The target is undecaprenyl-phosphate Ara4FN transferase from Bacteroidota, possibly a single domain of it.

Target sequence: MMQISVIIPLLNERESLNELHRWIAEVMRKNAFSYEIIFIDDGSTDGSWNEIKRIAAEDNQVKGIRFLKNYGKSQALNIGFKKSKR

Starting binder sequence: MKKVYPKIVIEIEKDYEGYSYRLPFYIAIYDEDGNLLEVVRMTKEEVYEFLDENLGEEERERIKRMIEELEERAKAFKFNF

Here is the predicted structure of the unmutated complex.
């Protein structure tokens, strides 16, 4: 069985997060055997992390990682890949 | 041991031109202890070739449908600014 990870590095996307999660989760549940969704907050200052925490509490397939400051997409992706599990 | 565990990774990010999302694809390869060994950026076509070579028809087609549906939803969705 092939496992799928969706990794979403972001910065200041508070207003988009709820809808973004909803349609991704819908597609993934409908079509995937095994999946996870990993939001990576690359230093947001707009309440994005609070939304990520709320989403992760509601959906056990969702993980969140928060950086204390912006490290850039490459570093965020690398951490996301390492956090993804077989 | 030489067994490795590939995983399809889909990044979802803003499309810099159009206020929509785009989907870079990767294959991430782990060892049996869960350590990341390699990440390869892939085009969608390369991902589909990987699926054709490594999976049975039902699982392959389900994953292809998922990718196509994600892409369709990504085109319809706008980032807030």
């Amino acid at each position: 069985m092939m496992q799928i990870s969706v990794i979403i590095p972001l910065l200041n996307e508070r207003e988009s997060l709820n809808e973004l999660h909803r349609w991704i989760a819908e597609v993934m549940r409908k079509n995937a055997f095994s999946y996870e969704i990993i939001f990576i907050d690359d230093g947001s200052t707009d309440g994005s992390w609070n939304e990520i925490k709320r989403i992760a509490a509601e959906d056990n397939q969702v993980k969140g990682i928060r950086f204390l400051k912006n490290y850039g997409k490459s570093q965020a992706l690398n951490i996301g890949f390492k956090k993804s599990k077989r | 041991m030489k067994k490795v565990y590939p995983k399809i990774v889909i990044e979802i990010e803003k499309d810099y031109e159009g206020y929509s999302y785009r989907l870079p694809f990767y294959i991430a390869i782990y060892d049996e202890d869960g350590n990341l060994l390699e990440v390869v950026r892939m085009t969608k076509e390369e991902v589909y070739e990987f699926l054709d070579e490594n999976l049975g028809e039902e699982e392959r087609e389900r994953i292809k449908r998922m990718i196509e549906e994600l892409e369709e939803r990504a085109k319809a969705f706008k980032f807030n600014f």

All structures and effects on binding described here are computed predictions, not measurements.

The first candidate carries R62→E in the binder's second helix, where the arginine packs against target F33. In terms of predicted binding, the mutation is an improvement over the starting design. The glutamate keeps F33, adds target N31 and A32, and hydrogen bonds to the A32 backbone, so it may fit this loop more closely. It is carried forward.

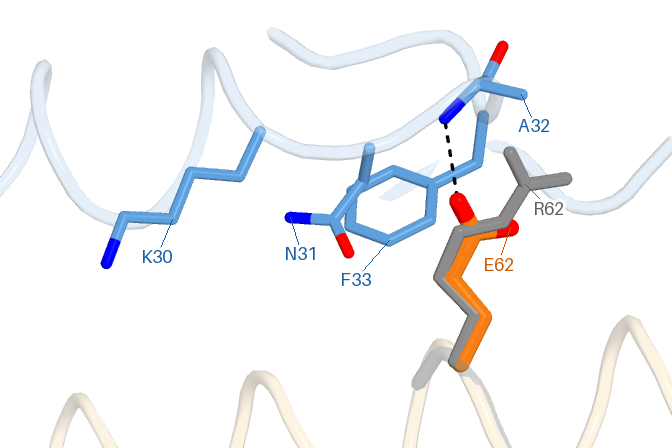
R62→E beside target N31, A32 and F33, with the old side chain gray, the new one orange and target residues blue. Each close-up shows one of several predicted models, with close polar atoms joined by dashes; a bond that most other predictions lack is treated as absent in the text.

Next come V9→Q in the binder's first strand and Y30→L in its second. V9 packs on target I7 and F81, and Y30 hydrogen bonds to the F81 backbone. Judged against the running best, this variant's predicted hold is looser. Q9 gains a hydrogen bond to target S84, while L30 trades its bond for contact with target R86. A polar amide may suit the greasy patch poorly, though either mutation could be responsible.

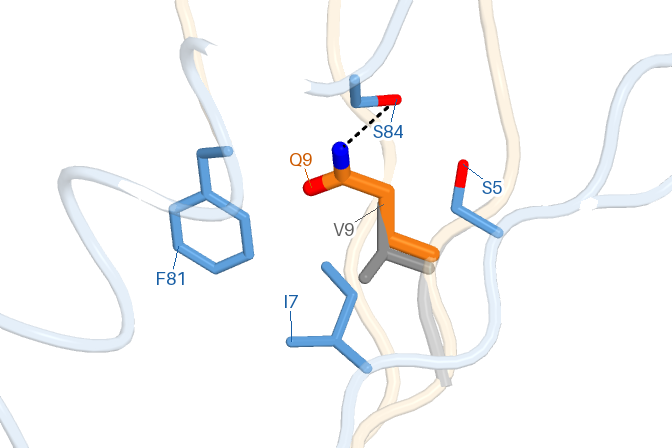
V9→Q with target S5, I7, F81 and S84.

A74→M enlarges a residue in the binder's second helix that only grazes target W23. With it, the modelled association seems to deteriorate. The methionine does pack on W23, so the new contact does not explain the result.

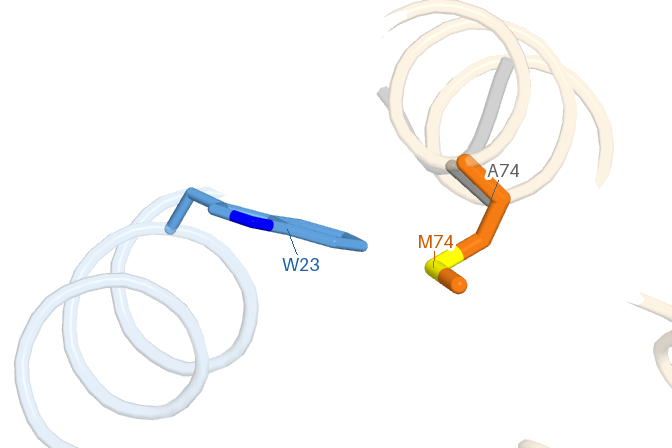
A74→M beside target W23.

I8→L and I12→V lie in the binder's first strand, which pairs with the target's strand through backbone hydrogen bonds. I8 packs on target M2 and I4, and I12 on target V6 and I24. Compared with the running best, the pair produces tighter predicted binding. L8 keeps its packing and adds a backbone bond to target Q3, while V12 now rests on target I8. The strands may pair more snugly, and both mutations are kept.

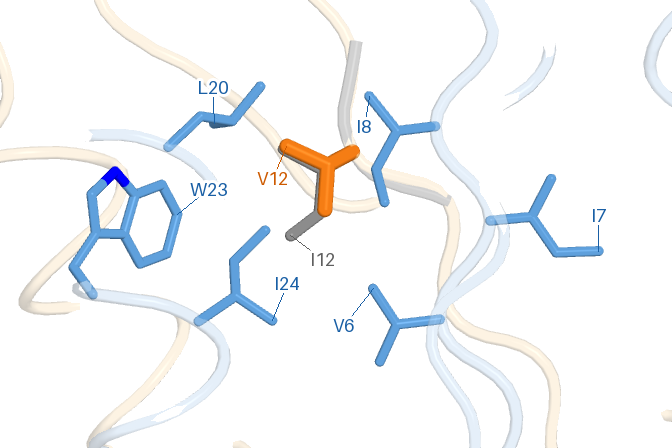
I12→V among target V6, I7, I8 and I24.

The next candidate combines Y5→M, K7→L, V9→Q and F77→L. In the binder's first strand, Y5 touches target R86, K7 forms a salt bridge with target E36 and hydrogen bonds to S5 and K85, and V9 covers target I7 and F81. Loop residue F77 lies on target E19 and W23. With these mutations in place, the binder is predicted to bind far worse, and it cannot be placed reliably. Leucine cannot make the lysine's polar bonds, which is one possible cause.

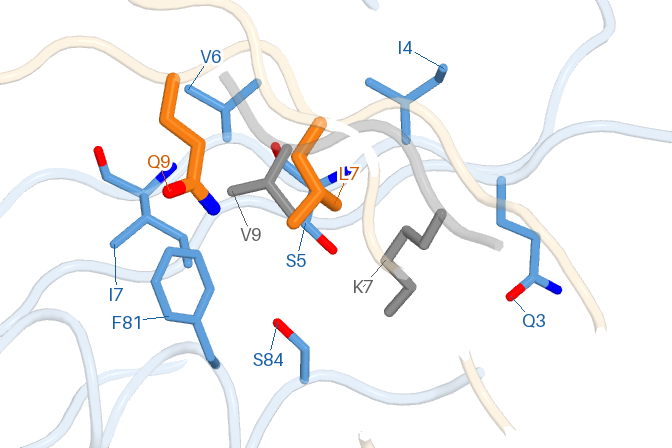
K7→L and V9→Q laid onto the earlier pose, near target S5, I7 and F81.

F79→P alters a binder loop residue with no steady target contact. For predicted binding, it is a large step backward from the running best. The proline makes no steady contact either, yet distant binder residues K7 and L8 lose bonds to target S5 and Q3. The local contacts do not explain this.

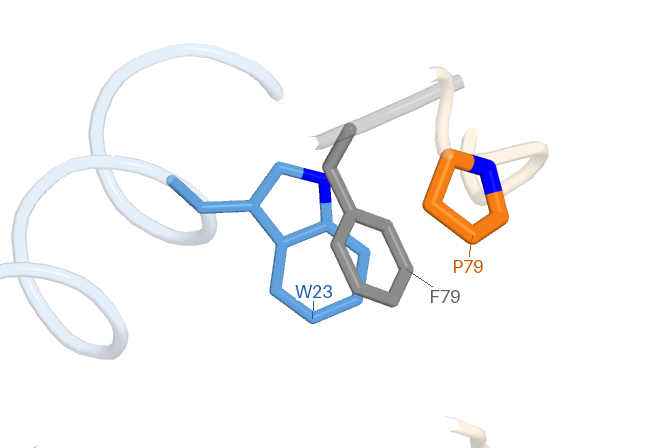
F79→P near target W23, with the old binder laid onto the new pose.

Y5→F, E11→V, E62→R and E71→N follow together. Binder Y5 touches target R86, E11 packs on target P9 and L77 and pairs with K73, E62 meets the target's N31–F33 loop, and E71 has no steady partner. The modelled hold is neither firmer nor looser than that of the running best. V11 keeps the packing without the salt bridge, and R62 hydrogen bonds to the loop's backbone. That salt bridge may be dispensable, although effects could cancel. None of these mutations is kept.

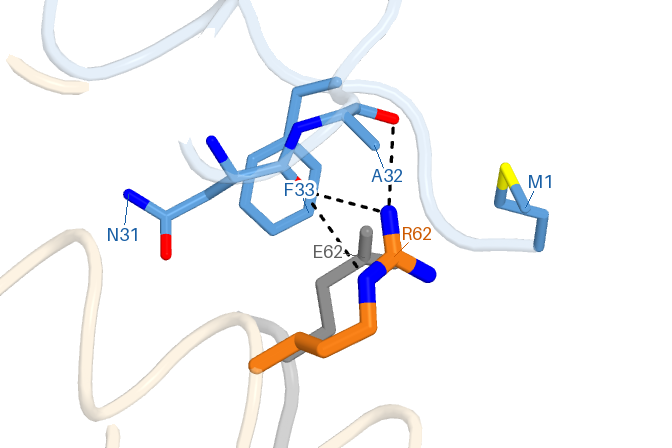
E62→R with target N31, A32 and F33.

Another candidate joins E11→K, Y30→E, M66→Q and L70→A. Binder E11 pairs with target K73, and Y30 meets target F81 and R86. From the second helix, M66 packs on target I4, M28 and F33, and L70 on target W23, I24 and V27. The predicted association deteriorates sharply, leaving no dependable pose. Weakened hydrophobic packing and a lysine facing K73 are both plausible causes.

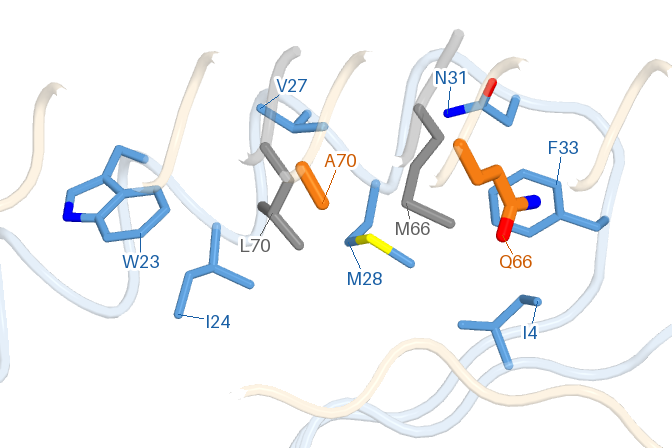
M66→Q and L70→A laid onto the earlier pose, near target W23, V27, M28 and F33.

K7→S, E13→L, L55→M and M66→A come next. Binder K7 and E13 form salt bridges with target E36 and K73 respectively, loop residue L55 touches target M2, and M66 covers target I4, M28 and F33. The set produces much looser computed binding than the running best. Both salt bridges disappear, and A66 reaches only F33, while M55 still meets M2. The combined loss of charge pairing and packing probably matters.

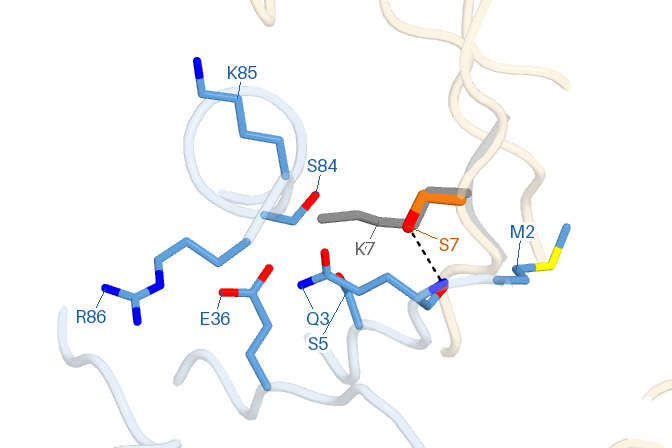
K7→S near target Q3, S5, E36 and K85.

K14→R changes a residue in the binder's first strand that forms a salt bridge with target E13. In the model, the binder plausibly binds the same. Arginine keeps the bridge and adds a hydrogen bond to target S16, suggesting that either positive side chain serves. The lysine stays.

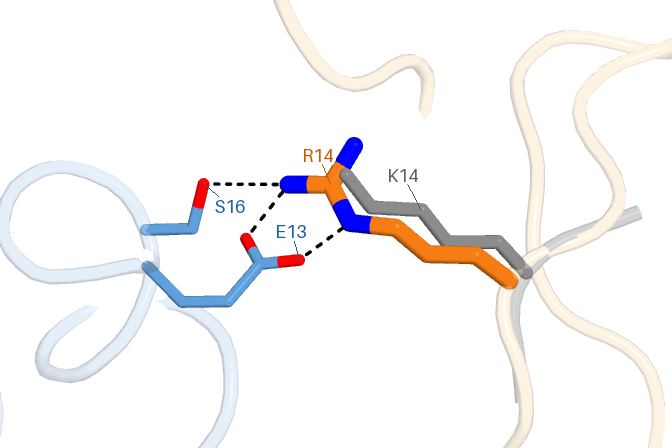
K14→R with target E13 and S16.

Y16→A trims a binder loop residue that has no steady target contact. In predicted binding, it is neither a gain nor a loss. The alanine also stays clear of the target, which likely explains the indifference. The running best is unchanged.

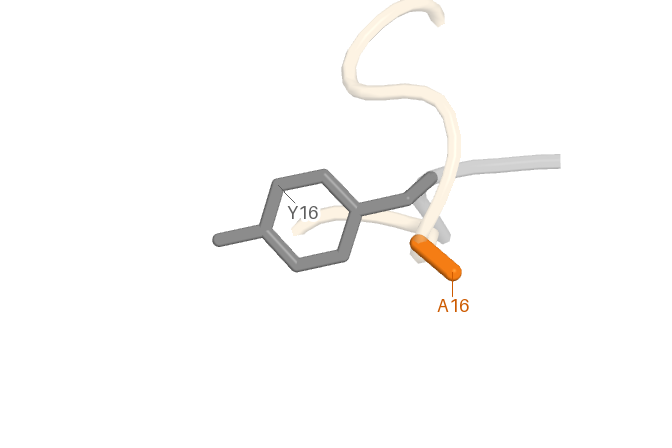
Y16→A, with no target residue close enough to be drawn.

E13→D shortens the binder side chain that pairs with target K73. Against the running best, the variant's predicted hold is far looser. Aspartate keeps the salt bridge, but packing on target I4, N31 and R86 is lost elsewhere. Perhaps the shorter reach pulls the binder out of position.

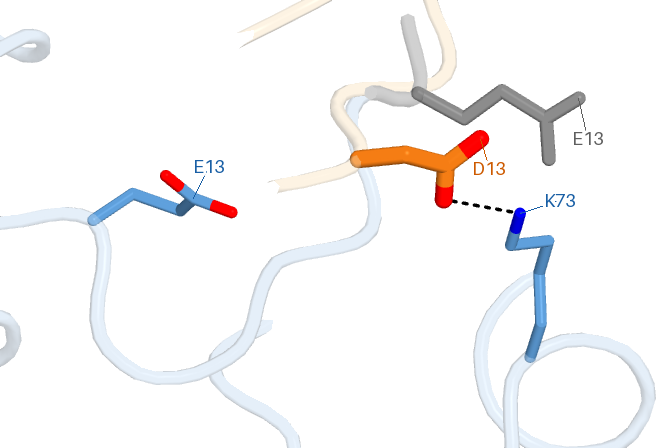
Binder E13→D with target E13 and K73, the old binder laid onto the new pose.

K7→L now appears with F50→W, E59→Q and I63→L. Binder K7 bonds to target S5, E36 and K85, while helical residues F50, E59 and I63 all meet target M2 at the start of the chain. The modelled association deteriorates greatly, and no reliable placement emerges. Losing the lysine's bonds or crowding M2 could each contribute.

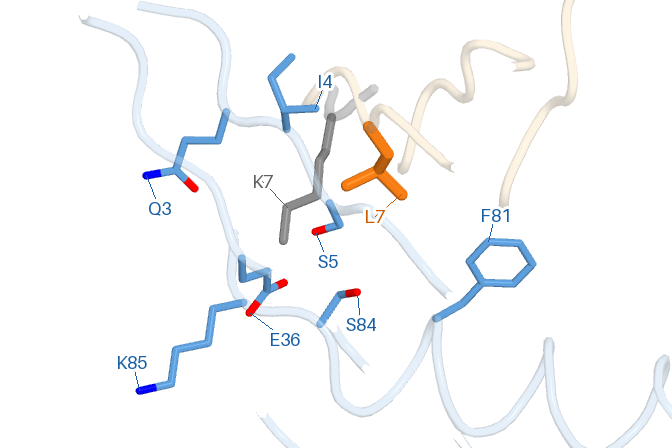
K7→L laid onto the earlier pose, near target S5, E36 and K85.

The next candidate brings together E11→I, A28→E, E71→D and F79→P. Binder E11 packs on target P9 and L77 and pairs with K73, whereas A28 in the second strand, E71 and F79 lack steady contacts. Compared with the running best, the combination produces tighter predicted binding. I11 gives up the salt bridge but extends its packing to target I7 and F81. E28 and P79 merely brush the target, and D71 has no steady partner. Filling the hydrophobic patch is an appealing explanation, though untested on its own. The whole set is carried forward, including the proline that fared badly alone, so its effect appears to depend on context.

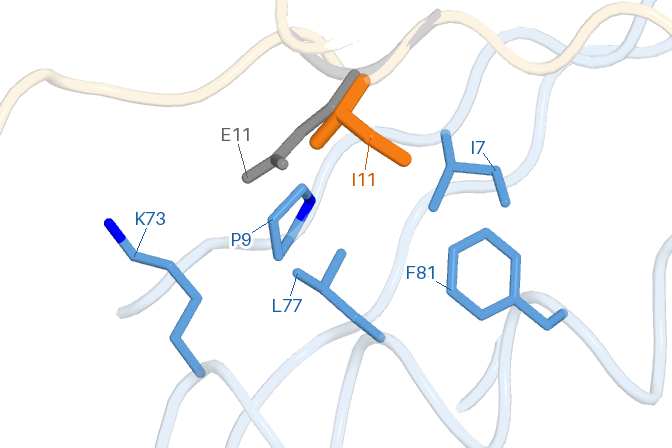
E11→I among target I7, P9, K73, L77 and F81.

K7→H, V9→S, E62→Y and I63→W are then combined. Binder K7 pairs with target E36, V9 covers target I7 and F81, and E62 and I63 flank target F33. The binder is expected to bind far worse, and the model finds no convincing pose. The strand probably loses charge and hydrophobic cover, while the bulky rings may crowd the target's loop.

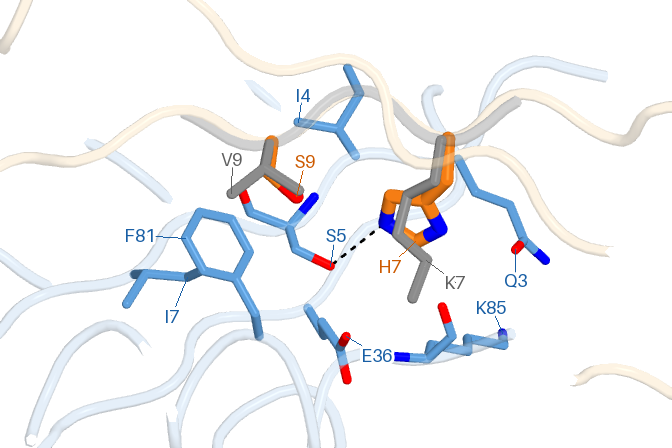
K7→H and V9→S near target I7, E36 and F81.

E69→D and F77→H alter binder residues facing a target helix. E69 pairs with target K30, and F77 spreads over target S16, E19, L20 and W23. In predicted binding, this is a large step backward from the running best. D69 keeps its salt bridge, while H77 hydrogen bonds to E19 but leaves the rest of that surface. The lost hydrophobic packing may be the cost, though the aspartate could share the blame.

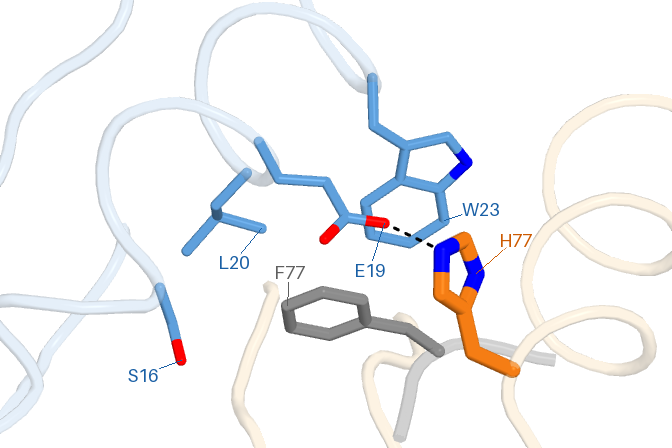
F77→H with target S16, E19, L20 and W23.

E13→N replaces the binder glutamate that now packs on target P9 as well as pairing with K73. The variant's predicted hold is far looser than that of the running best. Asparagine exchanges the salt bridge for a hydrogen bond and no longer reaches P9. Since aspartate also fared badly, length seems to matter here, and charge alone is not enough.

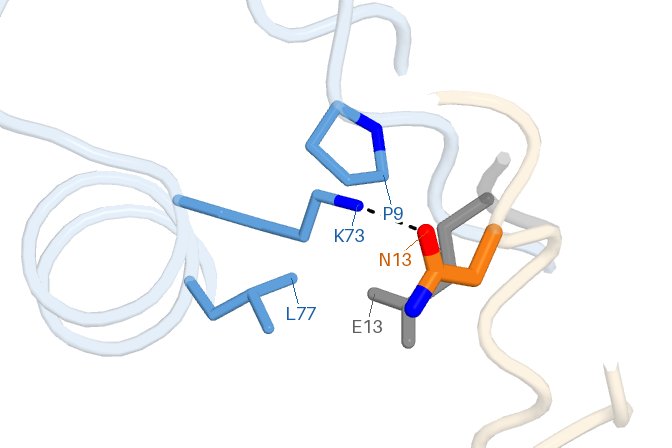
E13→N with target P9, K73 and L77.

The best design overall carries I8→L, E11→I, I12→V, A28→E, R62→E, E71→D and F79→P, and is predicted to bind far better than the starting binder.

Final binder sequence: MKKVYPKLVIIVEKDYEGYSYRLPFYIEIYDEDGNLLEVVRMTKEEVYEFLDENLGEEEREEIKRMIEELDERAKAFKPNF

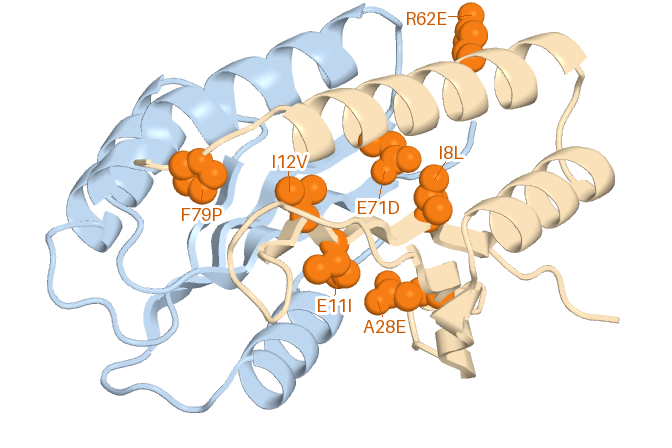
The final complex, with the target pale blue, the binder pale orange and the mutated side chains as orange spheres.

The predictions favor a binder whose first strand pairs with the target's backbone from Q3 to I7. Binder positions 8 and 12 suit aliphatic side chains, and positions 9 and 11 suit hydrophobic ones over target I7, P9, L77 and F81. Charged partners complete the strand, with lysine at 7 for target E36, glutamate at 13 for target K73, and lysine or arginine at 14 for target E13. Beside it, binder M66, L70 and F77 cover the target's hydrophobic helix face from L20 to M28, while E62 meets the adjoining loop.

The predictions argue against shortening binder E13 or putting methionine at 74. They also discourage replacing K7 or making positions 9, 66, 70 and 77 smaller or more polar, although those mutations were tested only in combination.